The target was a resolvase/invertase-type recombinase catalytic domain-containing protein from Streptomyces: MILEPLTEQRHVTGPLVFGYLRLVRVSRARQLALTMAISDYCRRHELTLAGVYMERCSSTPYAFVGMLDALTATRSYGVVLPTPSHLGPKAIAAERRSQLTETGAHLLLIRGEQTAPPGEGAPSLAAGGTER

The starting binder was a nanobody (VHH): QLQLVESGGGLVQPGGSLRLSCEASGFTFSLYAMYWYRQAPGKQRELVAFILSTGSTYYADSVKGRFTISRDNAKNTVYLQMNSLRPEDTAIYYCVTFDLLDPDDPDYWGKGTPVTVSS

Co-folded model of the target and the binder:
Amino acid sequence: MILEPLTEQRHVTGPLVFGYLRLVRVSRARQLALTMAISDYCRRHELTLAGVYMERCSSTPYAFVGMLDALTATRSYGVVLPTPSHLGPKAIAAERRSQLTETGAHLLLIRGEQTAPPGEGAPSLAAGGTER
Amino acid sequence: QLQLVESGGGLVQPGGSLRLSCEASGFTFSLYAMYWYRQAPGKQRELVAFILSTGSTYYADSVKGRFTISRDNAKNTVYLQMNSLRPEDTAIYYCVTFDLLDPDDPDYWGKGTPVTVSS
């Protein structure tokens, strides 16, 4: 129920990712546009989008927990979000980032700071995190 | 201040064509998704089409193959080319935008441009 399959198939062989959207009180038009934005991001970055987890309940994070389980079970490369605000308020978002880090998956942001390891678009493989 | 001004509406016979324009100001147009909605008399507003900053487009099933949305970032303008018009397309057409990636950003609506399709 909380995982909505992507109807558009990508012809890529890139790393497997999921999308994650926090859609509490978001119109259908915004939901469609956000899903397309994730798909566009994955196409541009040669990622294989397996599906998009959509959090619709403000009180219980069923979609986030399901996504963590899917990341672990599939050993996926990462998760794509539009902005960090989709992880929730700052204190909750920090905890959720930590939970994502524990899975070994990467957090990829359409707009915001990059957390992907060196080897994708980061030129500082030896230094790691020297992108400043 | 953010403004959206639609134009190009009018009266047209079934099978005809119209091109709507929406000129935007007060924000960085190239970063925003642009939407067309319509509202027929006595009915709820409905999404017609949108175009992302990336150029990716979406169309409602009722207009697929007949309508084309496009944007010109140099002119801060989004267009809706409407071909093979039907009486059911009669509505006020609204240009709409918001910062798609900011879930707290409110919707911004133009005043609308009326389209009448009648024989």

The site combined a helical face, carrying target Ala29, Arg30, Leu32, Ala33, Leu34, Met36 and Asp40, with a neighboring patch around Pro82, Thr83, Ser85, Ile110 and Arg111. The binder's CDR2 lay along the helix, while CDR3 reached both regions. Numbering is sequential along each chain and follows no antibody scheme. All structures and binding effects were computed, not measured. Each round started from the best design so far, called the template.

## Round 1: Leu100 to Phe

Replacing binder Leu100 with Phe was predicted to impair binding. This CDR3 leucine had rested against target Ala33 and Leu34, whereas Phe kept only Leu34. The rigid ring probably fitted the helix surface less well than a branched aliphatic chain.

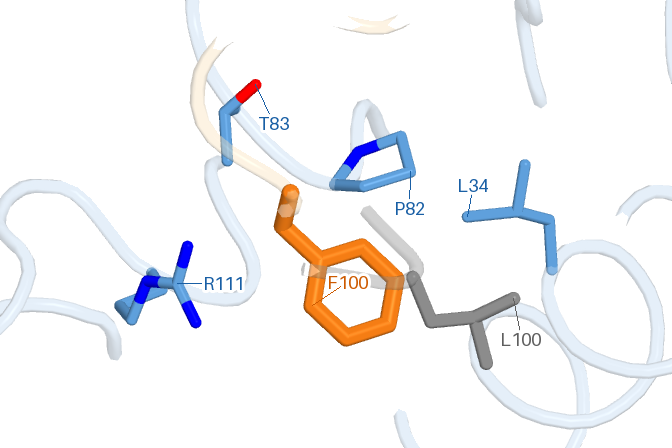
Leu100 (gray) to Phe (orange) near target Leu34, Pro82, Thr83 and Arg111 (blue), with the old binder overlaid on the new pose. Here and below, any dashes link polar atoms that lie close in one sampled model; the text follows the consensus of the predictions, so the two can differ.

## Round 2: Leu101 to Ile

With Leu101 to Ile in CDR3, the modelled interaction got weaker. Leu had nestled against target Pro82, Ile110 and Arg111. In a shifted pose, Ile traded the Ile110 contact for packing against Thr83, suggesting that branching closer to the backbone suited this patch less well.

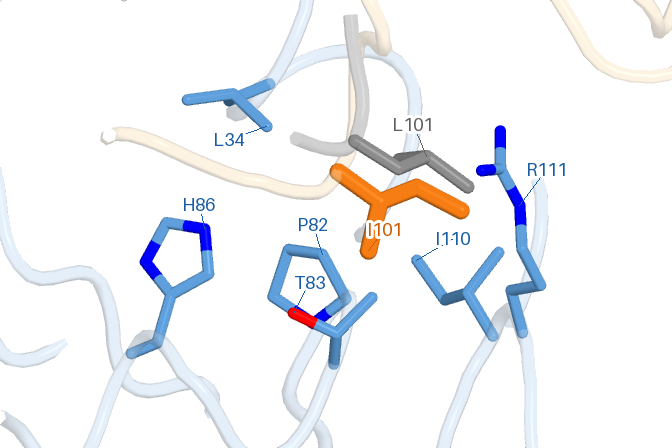
Leu101 to Ile among target Pro82, Thr83, Ile110 and Arg111.

## Round 3: Phe50 to Ile

The predicted effect of Phe50 to Ile in CDR2 was negative. The ring had spanned target Leu32, Ala33 and Met36, but Ile reached only Leu32. Other binder residues picked up helix contacts, apparently without making up for the broad aromatic surface.

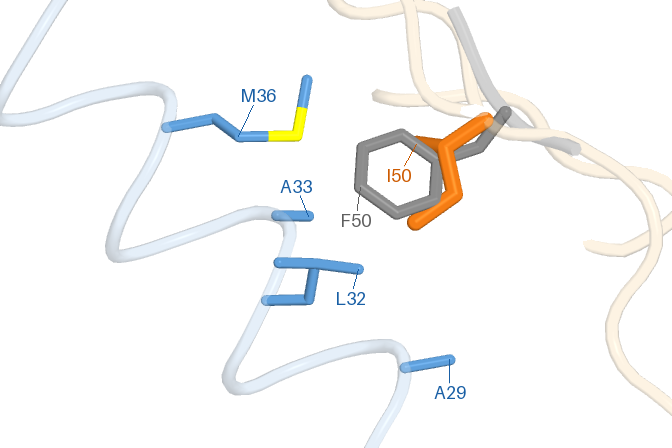
Phe50 to Ile beside target Ala29, Leu32, Ala33 and Met36.

## Round 4: Leu52 to Met

Leu52 to Met in CDR2 was predicted to improve binding greatly, and this variant became the template. Met kept the contacts with target Ala33 and Met36 and extended to Ala37. Its longer, flexible chain plausibly covered the small alanines better. The pose also shifted, bringing binder Ser56 against target Met36 while CDR3 lost a hydrogen bond to Thr83 and packing against Ser85.

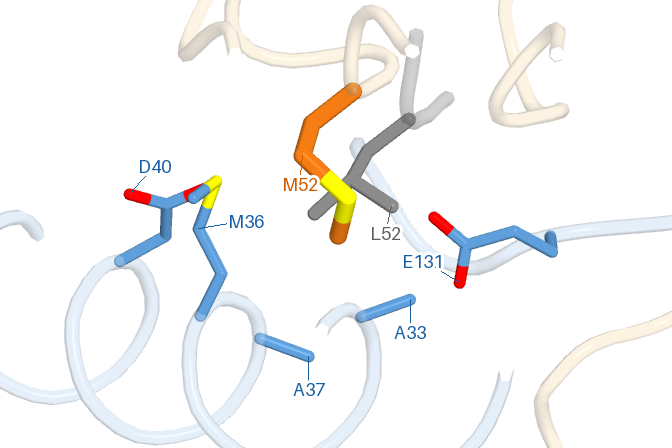
Leu52 to Met with target Ala33, Met36, Ala37 and Asp40.

## Round 5: Pro103 to Ala

Pro103 to Ala in CDR3 was computed to be strongly unfavorable. Pro had only grazed target Arg30, while Ala, in a shifted pose, met Ser85 and His86 and made a backbone hydrogen bond to Ser85. Binder Asp104 gained a salt bridge to target Arg22, although binder Ser56 left Met36. Contacts were mostly gained, so they did not explain the result.

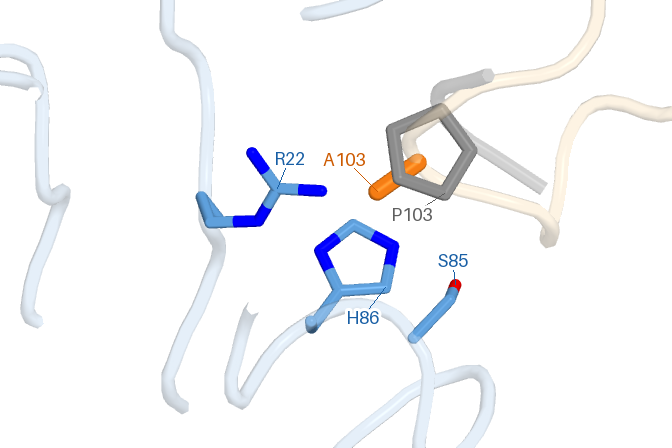
Pro103 to Ala near target Arg22, Ser85 and His86, with the old binder overlaid on the new pose.

## Round 6: Phe98 to Asn and Asp104 to Asn

The variant combining Phe98 to Asn and Asp104 to Asn in CDR3 was predicted to bind more tightly, and both replacements were carried forward. Asn98 lay against target Arg30 as Phe had, and Asn104 brushed Ser85 where Asp had lacked a steady partner.

As the pose moved, binder Leu100 gained a backbone hydrogen bond to target Arg30, and binder Leu101 did likewise with Thr83 and His86. Some helix contacts went, including the bond from binder Thr54 to target Asp40. CDR3 may have settled better, but neither replacement could be credited alone.

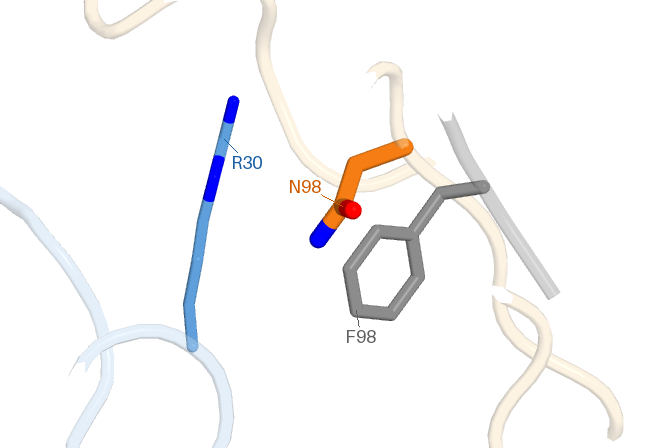
Phe98 to Asn beside target Arg30.

## Round 7: Asp102 to Ser

Changing binder Asp102 to Ser made the modelled interaction much weaker. Ser kept the backbone hydrogen bond to target Arg30 and added a hydrogen bond to Arg111, while binder Leu101 lost its bond to target Thr83. Removing a negative charge near these arginines may have been costly, even though Asp had formed no salt bridge.

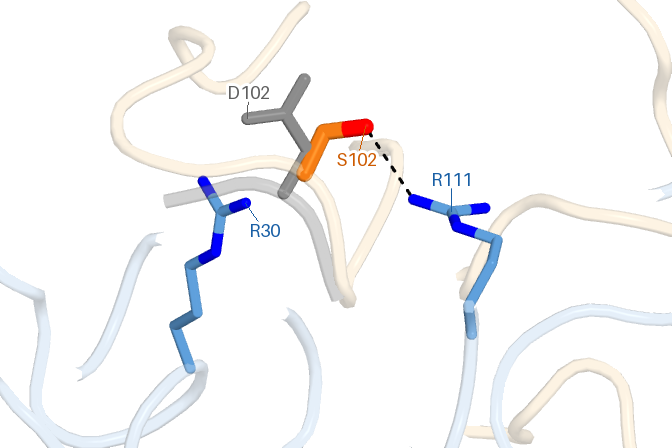
Asp102 to Ser with target Arg30 and Arg111, the old binder superimposed on the new pose.

## Round 8: Asp107 to Gln

Asp107 to Gln in CDR3 had a large negative predicted effect. The salt bridge to target Arg30 vanished, leaving Gln in faint contact with Ser27, and binder Leu101 lost its backbone bonds to target Thr83 and His86. The charge pair likely helped anchor the loop in a way a neutral amide could not.

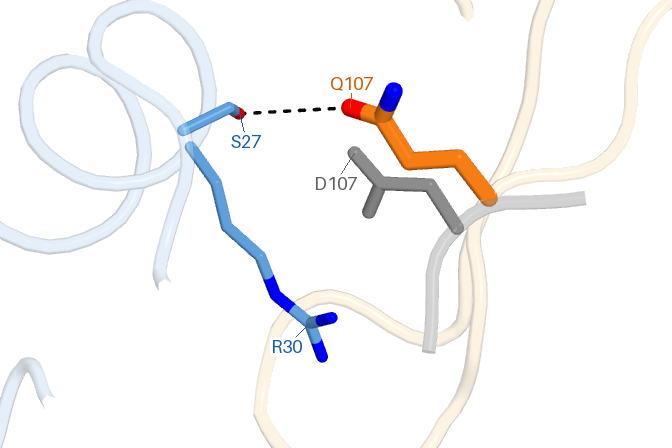
Asp107 to Gln near target Ser27 and Arg30.

## Round 9: Leu101 to Gly

With Leu101 changed to Gly, the binder was predicted to bind far more weakly. The backbone bond to target Thr83 survived, but the bond to His86 and the packing against Pro82, Ile110 and Arg111 did not. Without a side chain, Gly presumably left the patch uncovered and loosened the loop.

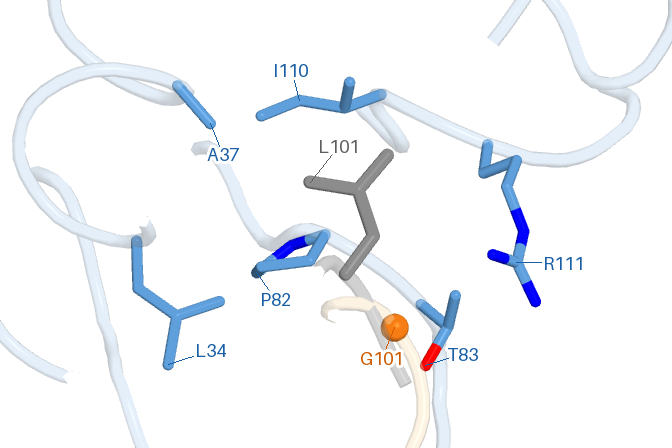
Leu101 to Gly facing target Pro82, Thr83, Ile110 and Arg111.

## Round 10: Pro103 to Leu

Binder Pro103 to Leu was computed to be unfavorable. In this template Pro touched target Ser85 and His86. Leu held only His86, and binder Leu101 lost its backbone bond to that histidine, so the extra bulk may have displaced the loop.

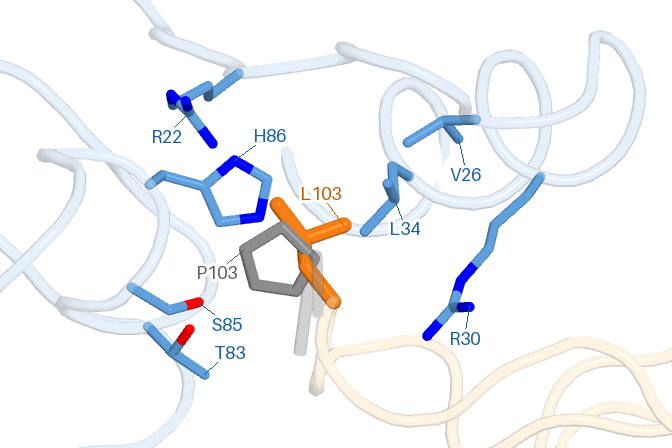
Pro103 to Leu near target Arg22, Thr83, Ser85 and His86.

## Round 11: Asn98 to Tyr

Replacing binder Asn98 with Tyr was predicted to impair binding. Both leaned on target Arg30, but the pose shifted. Binder Thr54 regained its bond to target Asp40, while backbone bonds from binder Asp99 to Arg30 and binder Leu101 to Thr83 were lost. This partly reversed round 6, suggesting that a ring here hindered the seating of CDR3.

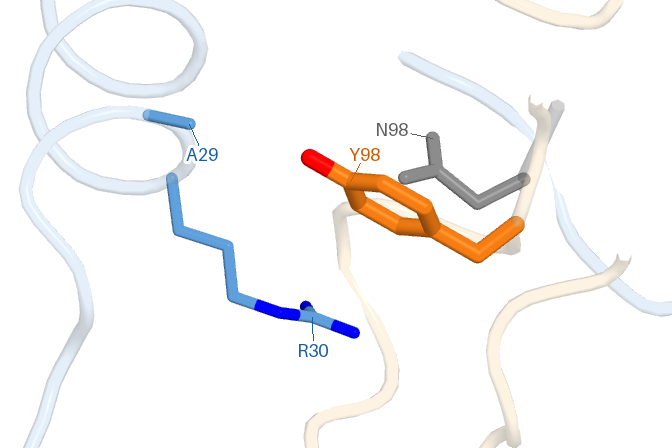
Asn98 to Tyr by target Ala29 and Arg30, with the old binder overlaid on the new pose.

## Round 12: Ser56 to Phe and Leu100 to Pro

Together, Ser56 to Phe in CDR2 and Leu100 to Pro in CDR3 made the modelled interaction far weaker. Phe56 exchanged a hydrogen bond to target Asp40 for packing against Met36 and Asp40. Pro100 lost the backbone bond to target Arg30 and merely skimmed Ala33 and Leu34, and binder Met52 came away from Met36 and Ala37. Proline's constrained backbone could have distorted CDR3, though this round did not separate the replacements.

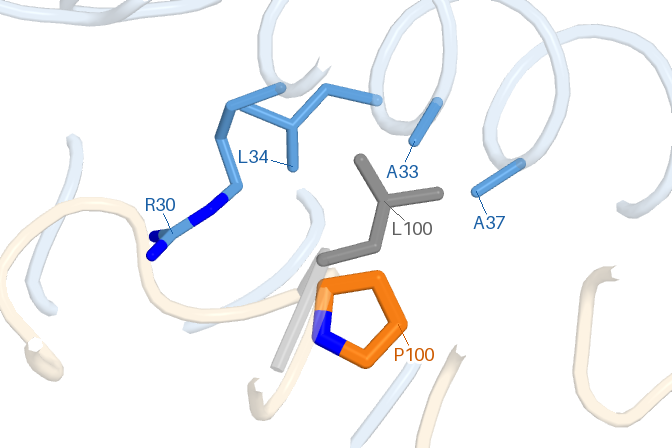
Leu100 to Pro alongside target Arg30, Ala33, Leu34 and Ala37.

## Round 13: Leu101 to Ser

The predicted effect of binder Leu101 to Ser was strongly negative. Ser engaged only target Thr83, giving up Pro82, His86, Ile110 and Arg111. The pose moved, and binder Asp99 lost its salt bridge to Arg111. A small polar group seemed a poor match for this patch, and like Ile and Gly it failed to reach Ile110.

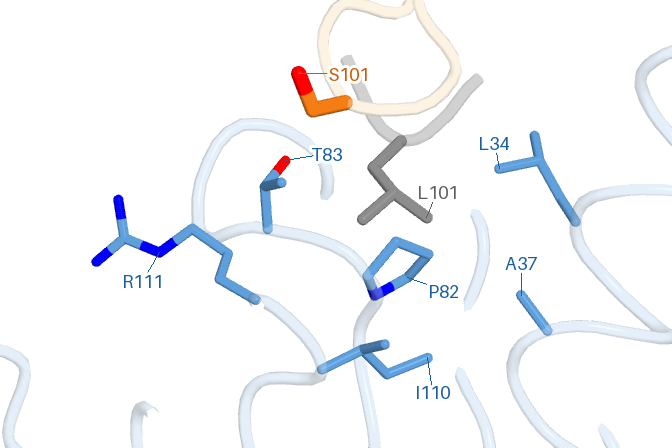
Leu101 to Ser amid target Pro82, Thr83, Ile110 and Arg111.

## Round 14: Phe50 to Pro and Asp107 to Asn

Pairing Phe50 to Pro with Asp107 to Asn in the binder was computed to be highly unfavorable. No reliable pose emerged, so the new contacts were unknown. The replacements removed both the ring covering target Leu32, Ala33 and Met36 and the charge paired with Arg30, and either loss could have contributed.

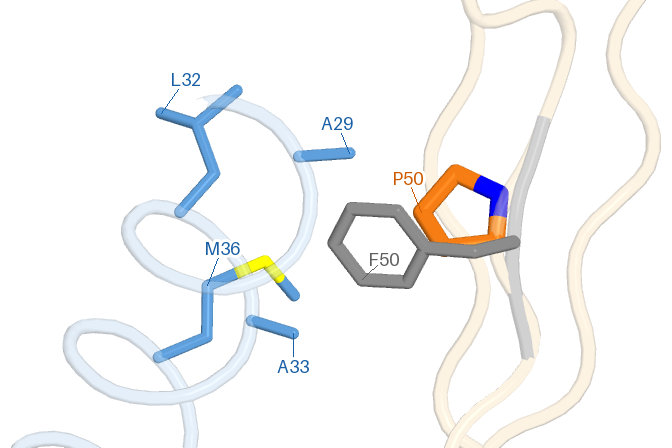
Phe50 to Pro near target Leu32, Ala33 and Met36, with the variant overlaid on the template's pose.

## Round 15: Pro106 to Trp

The Pro106 to Trp variant was predicted to bind more weakly. This CDR3 proline had made only marginal contact with target Arg30. Trp reached Thr130 near the target's C-terminus, while binder Leu100 lost its backbone bond to Arg30. Proline may have mattered mainly for the shape of the loop.

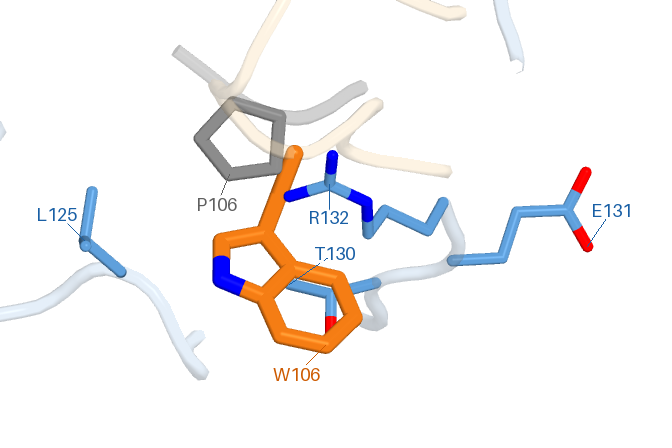
Pro106 to Trp near target Leu125, Thr130, Glu131 and Arg132, the old binder superimposed on the new pose.

## Round 16: Ser56 to Phe

On its own, binder Ser56 to Phe had a negative predicted effect. Phe lay against target Met36 but gave up the hydrogen bond to Asp40, a carboxylate probably better served by a hydroxyl. The penalty was smaller than in round 12, implying that Leu100 to Pro had added to the damage there.

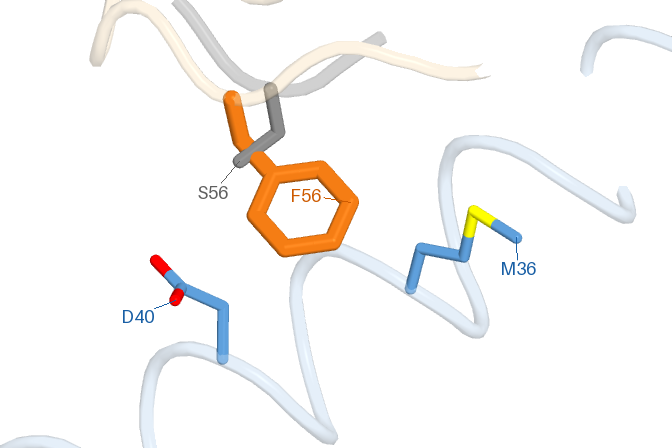
Ser56 to Phe beside target Met36 and Asp40.

## Round 17: Pro103 to Ala

Binder Pro103 to Ala, now alongside Asn98 and Asn104, was predicted to improve binding and entered the template. Ala preserved the packing against target Ser85 and His86 and added a backbone hydrogen bond to Ser85, plausibly through the amide NH that proline lacks. The same replacement had fared badly in round 5, so its value depended on the round 6 replacements, perhaps because they had repositioned the loop.

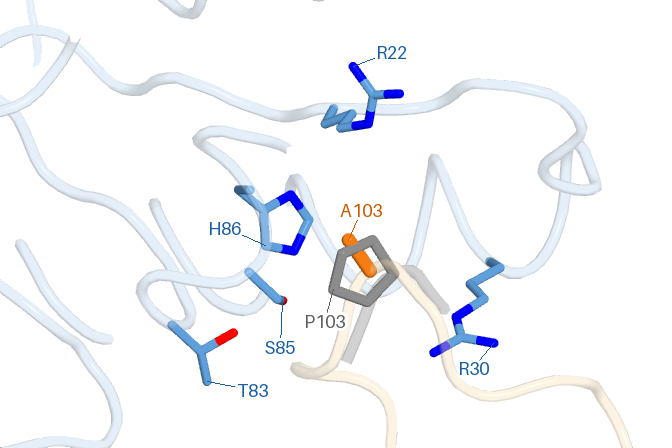
Pro103 to Ala with target Thr83, Ser85 and His86.

## Round 18: Asn98 to Asp

Binder Asn98 to Asp left predicted binding essentially unchanged, and the template kept Asn. Asp stayed against target Arg30 and added a salt bridge to it. Since that arginine already paired with binder Asp107, the extra attraction may only have offset the cost of stripping water from another charge.

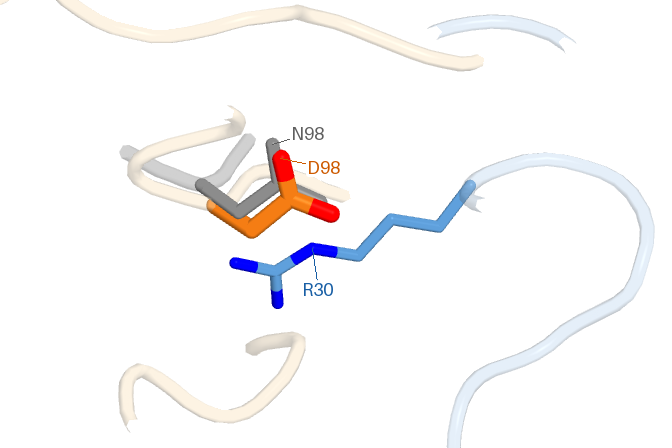
Asn98 to Asp next to target Arg30.

## The best design and what the target favored

The best design carried Leu52 to Met, Phe98 to Asn, Pro103 to Ala and Asp104 to Asn. It was predicted to bind far more tightly than the start, with a confidently modelled interface.

Its sequence was: QLQLVESGGGLVQPGGSLRLSCEASGFTFSLYAMYWYRQAPGKQRELVAFIMSTGSTYYADSVKGRFTISRDNAKNTVYLQMNSLRPEDTAIYYCVTNDLLDANDPDYWGKGTPVTVSS

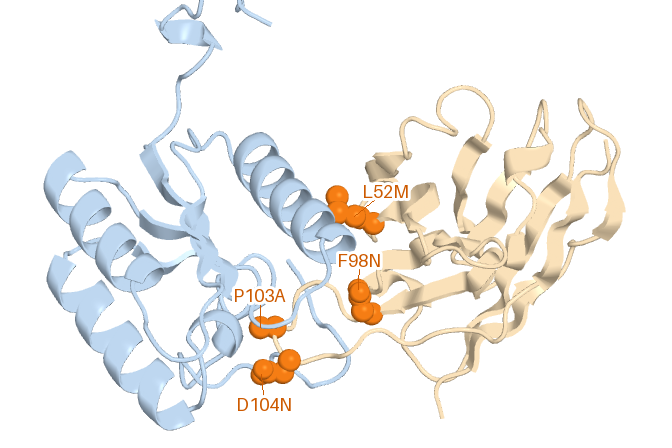
The whole final complex, with the target pale blue, the binder pale orange and the side chains that differ from the start as orange spheres.

Along the target helix, the predictions favored well-fitted hydrophobic side chains on the binder: aromatic Phe50 over Leu32, Ala33 and Met36, flexible Met52 reaching Ala37, and Leu100 against Ala33 and Leu34. At the polar edge, they preferred the hydroxyl of binder Ser56 beside target Asp40.

In CDR3, they favored Leu101 filling the target patch of Pro82, Ile110 and Arg111, with acidic residues around the target's arginines. Binder Asp107 paired with Arg30, Asp102 sat close by, and Asp99, which was never varied, paired with Arg111. A compact polar residue suited binder position 98, and Ala suited 103 once Asn98 and Asn104 were present.

The predictions argued against shrinking binder Phe50, shrinking or reshaping Leu101, neutralizing Asp102 or Asp107, putting Phe or Pro at 100, and adding bulk at 56, 98, 103 or 106. New contacts alone were a poor guide, especially when they came at the expense of the backbone hydrogen bonds between CDR3 and target Arg30, Thr83 and His86.